# A Nanobody on the Helical Face of an Antirestriction Protein

The target is an antirestriction protein from Enterobacteriaceae, a class of protein that helps incoming DNA escape the host's restriction enzymes. The binder is a nanobody, a single antibody domain that meets its target mainly through three loops, CDR1, CDR2 and CDR3.

Target sequence: MLDIKTISVREVSHSKRTCFYPAAFSGAFILGETMILNFMRNHSDNYDGGRWKYFSCTNGAFFSAPENETYRLSLPNYFQESVSGKVAGIIAMIYALSNLSGVADDKGFHNLTEYLVHKYNLLWQYVNTLSSEEYGQIKRACD

Starting nanobody sequence: QVQLQESGGGLVQPGGSLRLSCAASGTTFRGYDVGWYRQAPGKERELVASIWGRIKIHYAESVEGRFTISRDNVKNTLYLQMNSLKPEDTAMYYCRDYVWGSWGQGTQVTVSS

Here is the predicted structure of the unmutated complex.
Amino acid sequence: MLDIKTISVREVSHSKRTCFYPAAFSGAFILGETMILNFMRNHSDNYDGGRWKYFSCTNGAFFSAPENETYRLSLPNYFQESVSGKVAGIIAMIYALSNLSGVADDKGFHNLTEYLVHKYNLLWQYVNTLSSEEYGQIKRACD
Amino acid sequence: QVQLQESGGGLVQPGGSLRLSCAASGTTFRGYDVGWYRQAPGKERELVASIWGRIKIHYAESVEGRFTISRDNVKNTLYLQMNSLKPEDTAMYYCRDYVWGSWGQGTQVTVSS
């Protein structure tokens, strides 16, 4: 019998947002935040900056989300869908963790690489608990 | 930051082949998502081929089976091998780095009899 664990999410208070990306990306947090913002800038034609929300999962995963209810995404794998701010933020975080772990690995930063890969896996554990629609969008965007 | 420079364009007959190169400086392509785009005069830039999710390769339907994207991590260079070229492949070709959002300056490919 599979024991299905519940992963809960809480919003990180606005006053603690400066600690969010260091917790999510460890020593690579400046580049990691840059990758997330550039992801939205490059791939969403209705992203115009604005506020972000920050989320912590009980399994240790993190993700952020731009504030609007929907964003149109156009990705280099021909994914073209409107997604929620939550889904957009999760896709951006997966993208950032994946590419940032590649940077860390290329530079020989083994502890940082392991940290980022671990956060990547934890975020996918959370994604596995989402609705079929949300899960499908994230899987297709990351394919 | 990364700076990108395309090369390898030119004039070629229908059915011919060209290999485009995109050299990166400032940082490495290794392990990053990258792609090739093209833009014909008066048209919007369109995605031709990409490496996405670090290893997954995608092609526009119009070029699948004729074009091949590849990467040489030692030379820090992205390639686009273009075979069985058609007049409708005529365009300015650009490489793109998705980490920084950088574009190259482009290299012209002209397919004409």

Residues are numbered sequentially along each chain, so nanobody positions may differ from standard antibody schemes. Structures and changes in binding alike were computed, never measured, and whether any of these proteins binds in reality is unknown.

## The site and the starting contacts

The target surface combines two helical stretches, one around L31 to H43 and one around I94 to K107, with a neighbouring segment from L75 to Y78 and the chain's end at A141 to D143. It offers greasy patches, polar side chains, exposed backbone and a few charges.

In the starting model, the nanobody's CDR1 sat over the second helix, where D33 hydrogen-bonded to target N99 and Y32 lay against V103. W52, in CDR2, covered F39, L75, P76, N77 and Y95. Nearby, K56 and H58 reached the chain's end, while CDR3 placed Y98 against H43 and P76. Framework residue L47 rested on P76 and Y78.

## CDR1 over N99 and V103, with CDR2 alongside

The first variant combined G31A + Y32R + D33A, all in CDR1. It was less likely to bind, by the model, and the baseline stood. Originally, Y32 packed against target V103 and D33 hydrogen-bonded to N99 through both side chain and backbone; G31 only grazed N99. The new side chains could not be placed reliably. Alanine cannot replace aspartate's side-chain hydrogen bond, a likely contributor, but the three mutations were not separated.

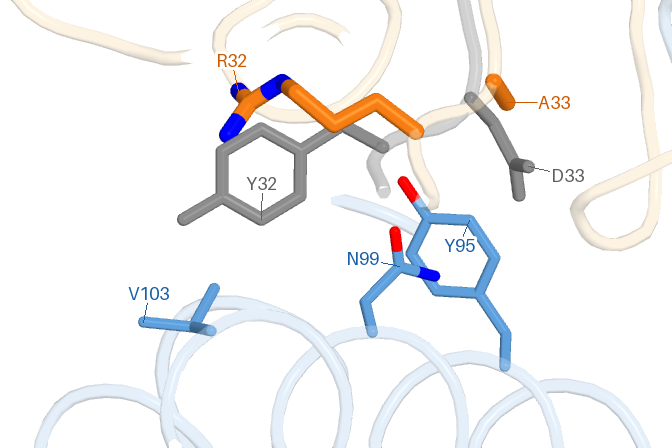
Y32R and D33A in CDR1, with the old side chains in gray, the new ones in orange and target residues Y95, N99 and V103 in blue. In every panel, a dashed line is a polar contact in that particular model; the discussion ignores those that don't recur across predictions.

The next variant carried R54Y alone, in CDR2. Predicted affinity fell sharply, so the mutation was not kept. R54 had rested against target S98, and the model gave no dependable position for the tyrosine. Losing one modest contact does not account for so large a drop, and the cause remains open.

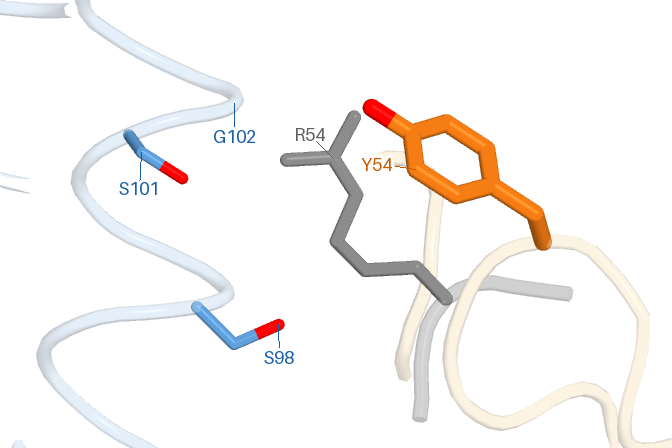
R54Y laid onto the earlier design's pose, near target residues S98, S101 and G102.

Y32I + D33L + K56N changed CDR1 and CDR2 together. The variant was expected to reduce affinity greatly, and the baseline was unchanged. Before, Y32 covered V103, D33 bonded to N99, and K56 lay against D143 while its side chain hydrogen-bonded to the backbone of C142. None of the replacements had a trustworthy placement. Leucine's inability to hydrogen-bond through its side chain may have hurt at N99, though the separate contributions are unknown.

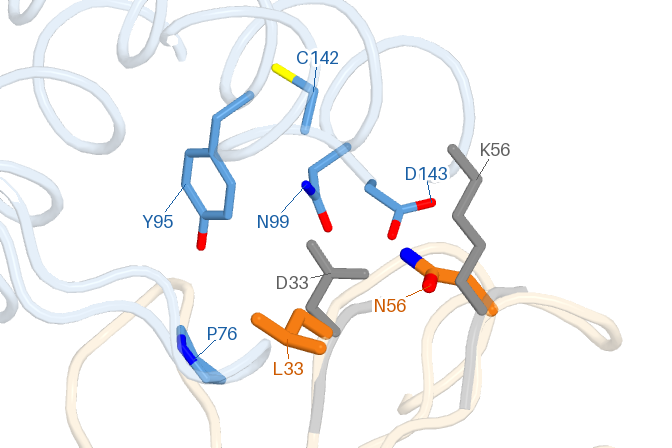
D33L and K56N laid onto the earlier design's pose, with target residues P76, Y95, N99, C142 and D143.

Y32N tested the CDR1 tyrosine by itself. The modelled interface deteriorated, and Y32 was retained. The tyrosine had packed on target V103, while the asparagine's contacts could not be assigned with confidence. Asparagine is smaller and lacks an aromatic ring, so it probably offered V103 a poorer covering.

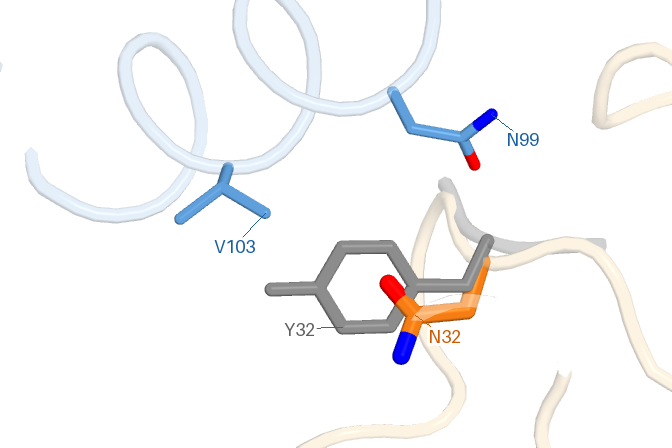
Y32N in CDR1, beside target residues N99 and V103.

## W52 and D33 at the centre

W52R replaced the large aromatic residue of CDR2. This single mutation was predicted to diminish binding severely, and the baseline kept its tryptophan. W52 had spread across target F39, L75, P76, N77 and Y95, and its side chain also hydrogen-bonded to the backbone of A141. No reliable arrangement emerged for R52. Arginine is charged and has no aromatic ring, which probably makes it a poor substitute on this broad, partly greasy surface.

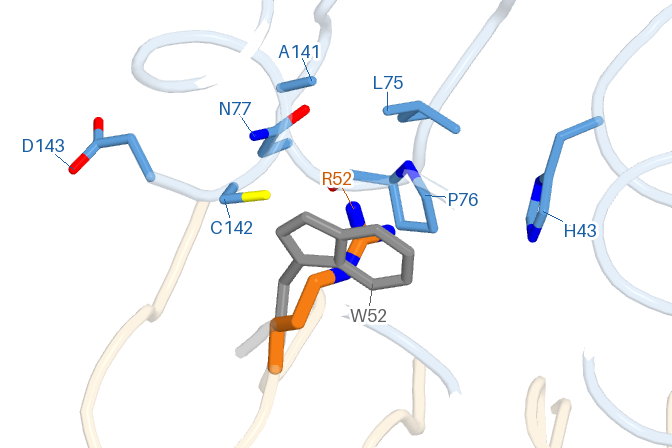
W52R laid onto the earlier design's pose, with target residues including H43, L75, P76, N77 and A141.

D33Y exchanged the CDR1 aspartate for tyrosine. By the model, the variant was far less likely to bind, and D33 stayed. The aspartate had joined target N99 through side-chain and backbone hydrogen bonds; the position of Y33 was too uncertain to interpret. Tyrosine is much larger and lacks the acidic group, so either size or lost acidity could plausibly be responsible.

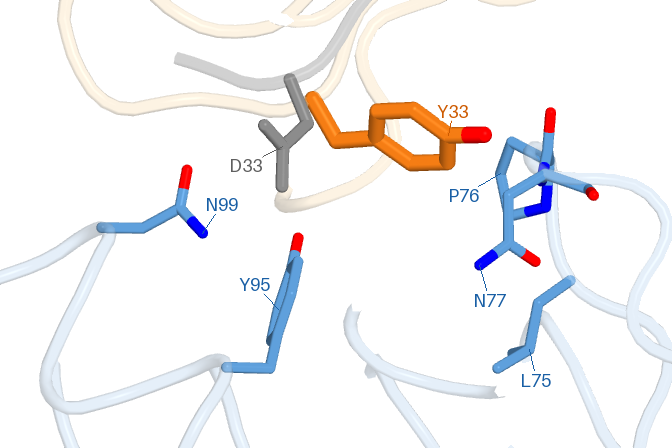
D33Y laid onto the earlier design's pose, near target residues L75, P76, N77, Y95 and N99.

## The tip of CDR2 and its neighbour in CDR1

G53N placed a side chain at a CDR2 position that had none. It was predicted to boost binding and became the new baseline. G53 had made no steady contact with the target, whereas the side chain of N53 hydrogen-bonded to the backbone of C142. Elsewhere, Y32 lost its packing on V103 and D33 lost its backbone hydrogen bond to N99. The new polar contact may have outweighed those losses.

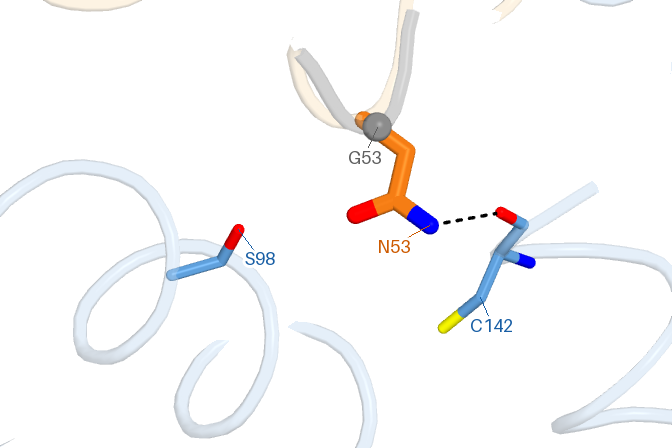
G53N at the tip of CDR2, with target residues S98 and C142.

On this N53 background, Y32F removed only the tyrosine's hydroxyl group. Predicted affinity was essentially unchanged, and the baseline still carried Y32. That tyrosine now packed on target G102, with side-chain hydrogen bonds to the backbone of G102 and to D106; F32 merely brushed N99. The visible losses do not explain the level result, although phenylalanine does preserve the aromatic ring.

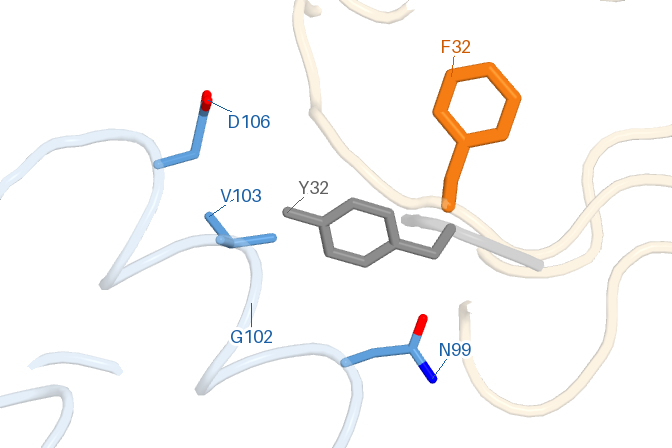
Y32F in CDR1, with target residues N99, G102, V103 and D106.

Y32R + N53G + K56E altered CDR1 and CDR2 at once, returning position 53 to glycine. The combination was expected to reduce affinity by a wide margin, and it was set aside. It removed Y32's contacts with G102 and D106, N53's bond to the backbone of C142, and K56's packing and salt bridge with D143. The replacements were not confidently positioned. Glutamate near the acidic D143 would invite charge repulsion, one plausible factor among three mutations.

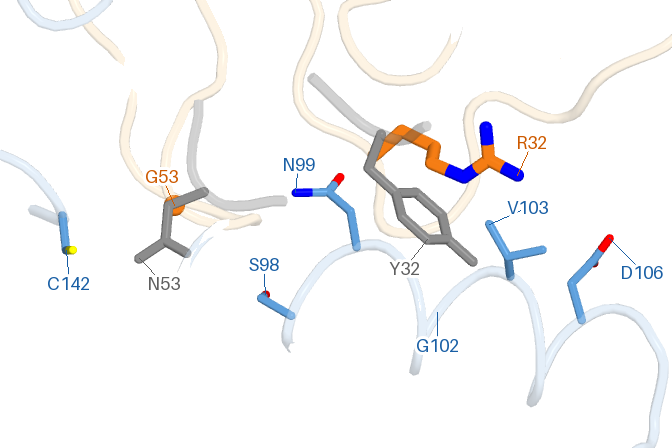
Y32R and N53G, with target residues including S98, G102, D106 and C142.

## CDR2 at the chain's end and the second helix

K56G + H58V changed two CDR2 residues facing the end of the target chain. The modelled interface worsened greatly, leaving the baseline intact. K56 had packed on and formed a salt bridge with D143, while H58 lay against N77 and Y78 and hydrogen-bonded through its side chain to the backbone of D143. Neither new residue gave a dependable set of contacts. Both replacements lack the polar side chains they displaced, a likely reason for the loss, but the pair cannot be divided.

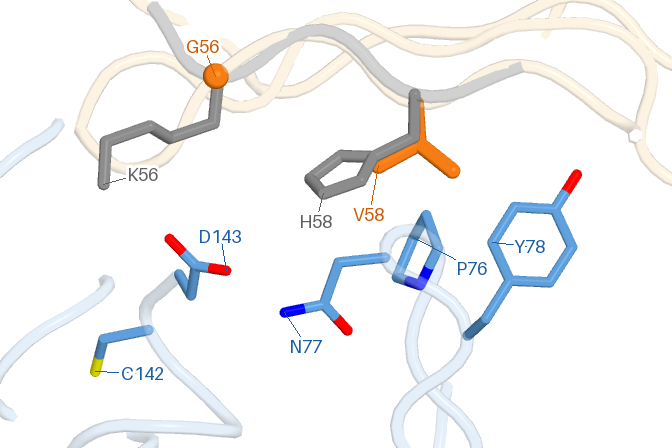
K56G and H58V laid onto the earlier design's pose, with target residues P76, N77, Y78, C142 and D143.

R30L + Y32F + R54Y joined two CDR1 mutations to one in CDR2. Together they were expected to enhance affinity, and all three entered the baseline. R30 had only skimmed V103, and L30 made no steady contact. F32 now packed on L31, M35, N99, L100 and V103. Y54 packed on N99 and G102 and hydrogen-bonded through its side chain to D106 and the backbone of G102, where R54 had met only S98.

Other contacts shifted too: D33 and N53 gained backbone hydrogen bonds to N99 and S98, N73 bonded to D106, and W100 lost its packing on L31. The two aromatic residues may have covered the helix better as a pair. Y32F alone had changed little and R54Y alone, before N53 was present, had fared badly, so the gain belongs to the combination in its new setting.

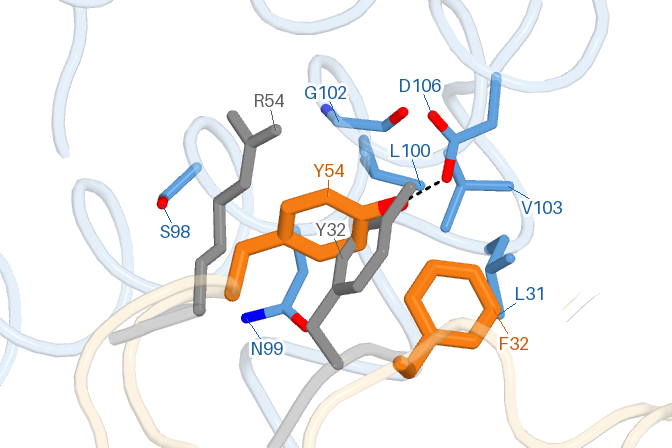
Y32F and R54Y beside target residues including L31, N99, G102, V103 and D106.

## H58 and Y98 at the flanks

H58Y put a larger aromatic residue in the CDR2 position facing the chain's end. It was predicted to weaken binding severely, and H58 remained in the baseline. The histidine had packed on target N77 and hydrogen-bonded to the backbone of D143; the tyrosine had no trustworthy pose. Since tyrosine is also polar, its greater bulk is a plausible problem here.

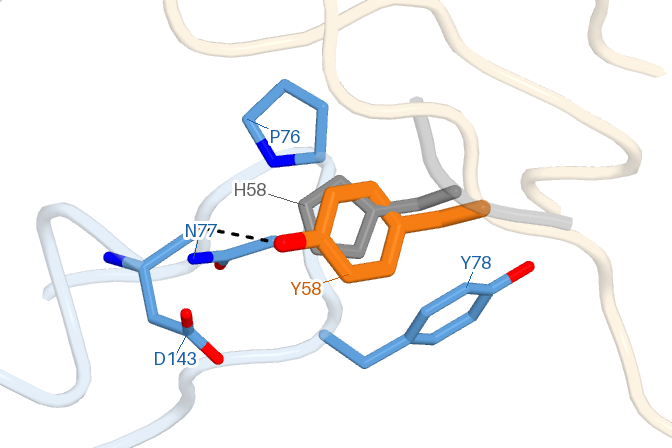
H58Y in CDR2, near target residues P76, N77, Y78 and D143.

N53G + Y98F paired the CDR2 tip with a CDR3 aromatic residue. Predicted affinity dropped steeply, and neither mutation was adopted. N53 had hydrogen-bonded to S98 through its backbone and to the backbone of C142 through its side chain, while also packing on C142. Y98 had packed on H43 and P76 and made a backbone hydrogen bond to N42. The altered residues could not be located reliably. Glycine's missing side chain may have contributed, but the effect of Y98F was not isolated.

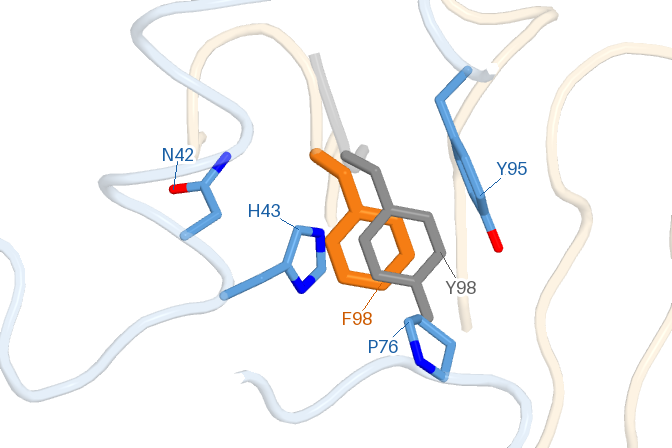
Y98F in CDR3, with target residues N42, H43, P76 and Y95.

## Aromatic residues near G102 and K107

Y54H exchanged one ring-bearing residue of CDR2 for a smaller one. The variant was less likely to bind, by the model, and Y54 was kept. Tyrosine had packed on target N99 and G102 and hydrogen-bonded to D106 and the backbone of G102. Histidine only grazed S98 and G102, and N53 lost its backbone bond to S98. The smaller side chain probably covered this part of the helix less well.

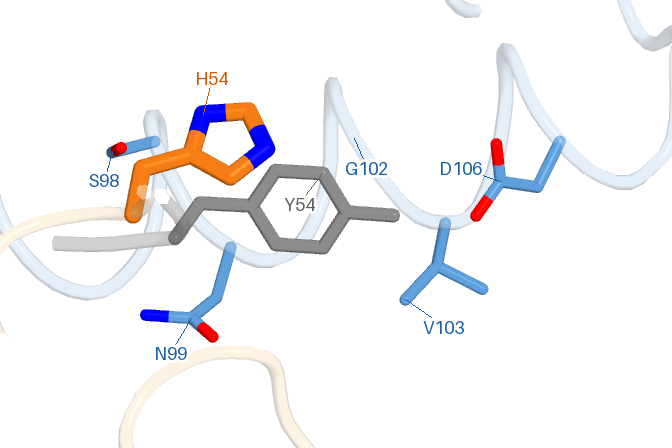
Y54H in CDR2, with target residues S98, N99, G102, V103 and D106.

F29Y added a hydroxyl group to a CDR1 aromatic residue. The modelled interface improved, and Y29 joined the baseline. F29 had packed on K107; Y29 kept that contact and also packed on V103. N53 exchanged its backbone hydrogen bond to S98 for packing against the same residue, and Y98 gained a backbone bond to Y95. The additional contact with V103 may have helped.

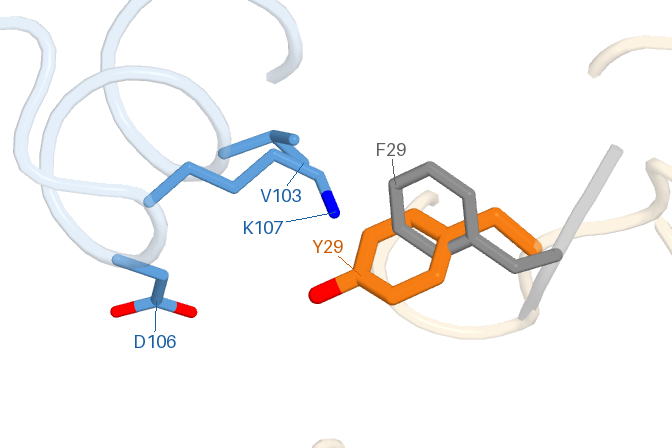
F29Y in CDR1, near target residues V103, D106 and K107.

D33W + W52A + Y54Q replaced three contacting residues across CDR1 and CDR2. The set was expected to reduce affinity drastically, and the baseline was left alone. D33 had bonded to N99, W52 had covered the surface from F39 to Y95 and bonded to the backbone of A141, and Y54 had engaged N99, G102, V103 and D106. Their replacements had no convincing placement. Losing two large aromatic side chains probably mattered, although no single mutation can be blamed.

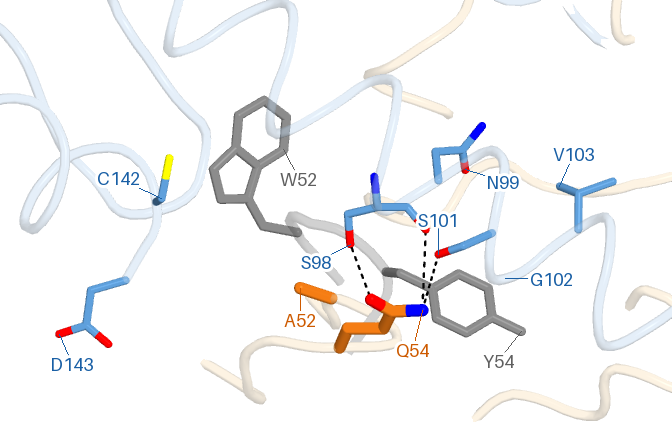
W52A and Y54Q, with target residues including S98, N99, G102, C142 and D143.

## Positions behind the contact surface

T28I + I57L altered one residue in CDR1 and one in CDR2. The pair was predicted to strengthen binding and was carried forward. Neither position made steady contact with the target before or after the change, and K56 even lost its salt bridge with D143. The contacts therefore do not explain the gain. An indirect effect on the loops is possible, but nothing here demonstrates it.

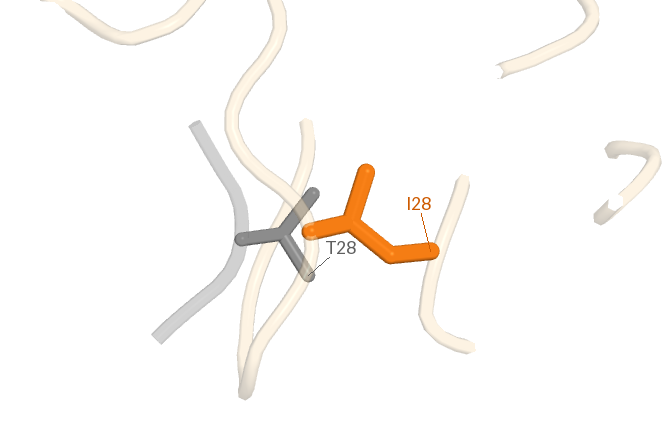
T28I in CDR1, where no target residue is close enough to be drawn.

N53V + Y54V + R96Y changed the CDR2 tip and a CDR3 residue. By the model, this variant was much less likely to bind, and the baseline held. N53 had packed on S98 and C142 and hydrogen-bonded to the backbone of C142; Y54 had packed on N99, G102 and V103 and bonded to the backbone of G102. R96 had just skimmed N42. No new contact could be assigned confidently. Valine's side chain cannot make those hydrogen bonds, a likely handicap, but the three effects remain entangled.

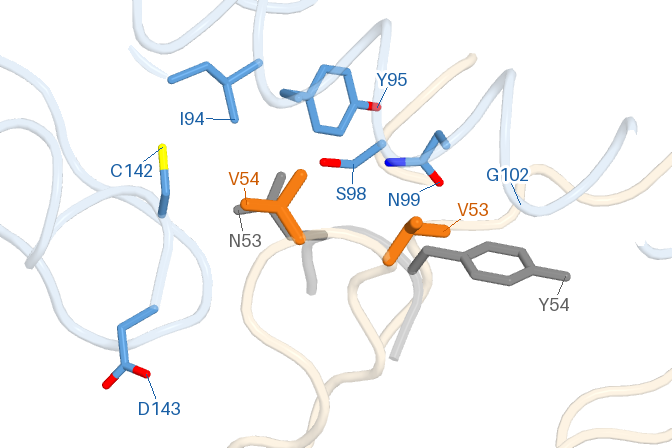
N53V and Y54V laid onto the earlier design's pose, with target residues including Y95, S98, N99, G102 and C142.

## The final interface

The best design overall was the baseline containing T28I + F29Y + R30L + Y32F + G53N + R54Y + I57L. It was predicted to bind far better than the starting nanobody, with a confidently modelled interface.

Final nanobody sequence: QVQLQESGGGLVQPGGSLRLSCAASGTIYLGFDVGWYRQAPGKERELVASIWNYIKLHYAESVEGRFTISRDNVKNTLYLQMNSLKPEDTAMYYCRDYVWGSWGQGTQVTVSS

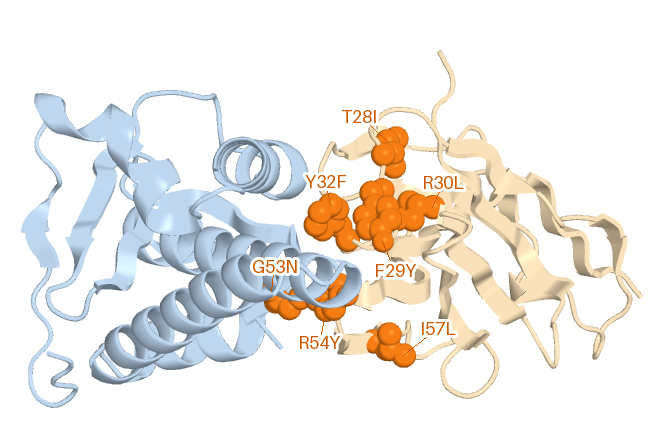
The whole final complex, with the target in pale blue, the binder in pale orange and the side chains that differ from the start shown as orange spheres.

## What this target wants from a binder

The predictions favor a broad aromatic anchor at nanobody position 52, where tryptophan covers target F39, H43, L75, P76, N77 and Y95. Arginine was strongly disfavored there, and alanine appeared only in a losing combination. Beside it, position 33 favors aspartate, which bonds to N99. Tyrosine alone was much worse, and alanine, leucine and tryptophan all appeared in weaker combinations.

Along the helix from S98 to K107, the predictions favor aromatic residues at 29, 32 and 54. Tyrosine at 29 improved on phenylalanine. Position 32 tolerated either tyrosine or phenylalanine, but not asparagine. Tyrosine at 54 surpassed histidine in the later background, yet it did poorly when introduced alone at the start, so its value depends on its surroundings.

At the chain's end, asparagine at 53 suits the exposed backbone of C142, and histidine at 58 suits N77 and the backbone of D143. Tyrosine at 58 was strongly disfavored. Lysine at 56 is a reasonable choice beside acidic D143, but its replacements were tested only in combinations, and its salt bridge was not essential to the final gain. Tyrosine at 98 is likewise worth keeping, with the caution that phenylalanine was never tested there alone.

The predictions therefore favor keeping the aromatic cover, the aspartate at N99 and the polar contacts at the chain's end, while avoiding small or purely greasy substitutes for those polar contacts. They also leave room for changes outside the contact surface: isoleucine at 28 and leucine at 57 helped as a pair, for reasons the contacts do not reveal.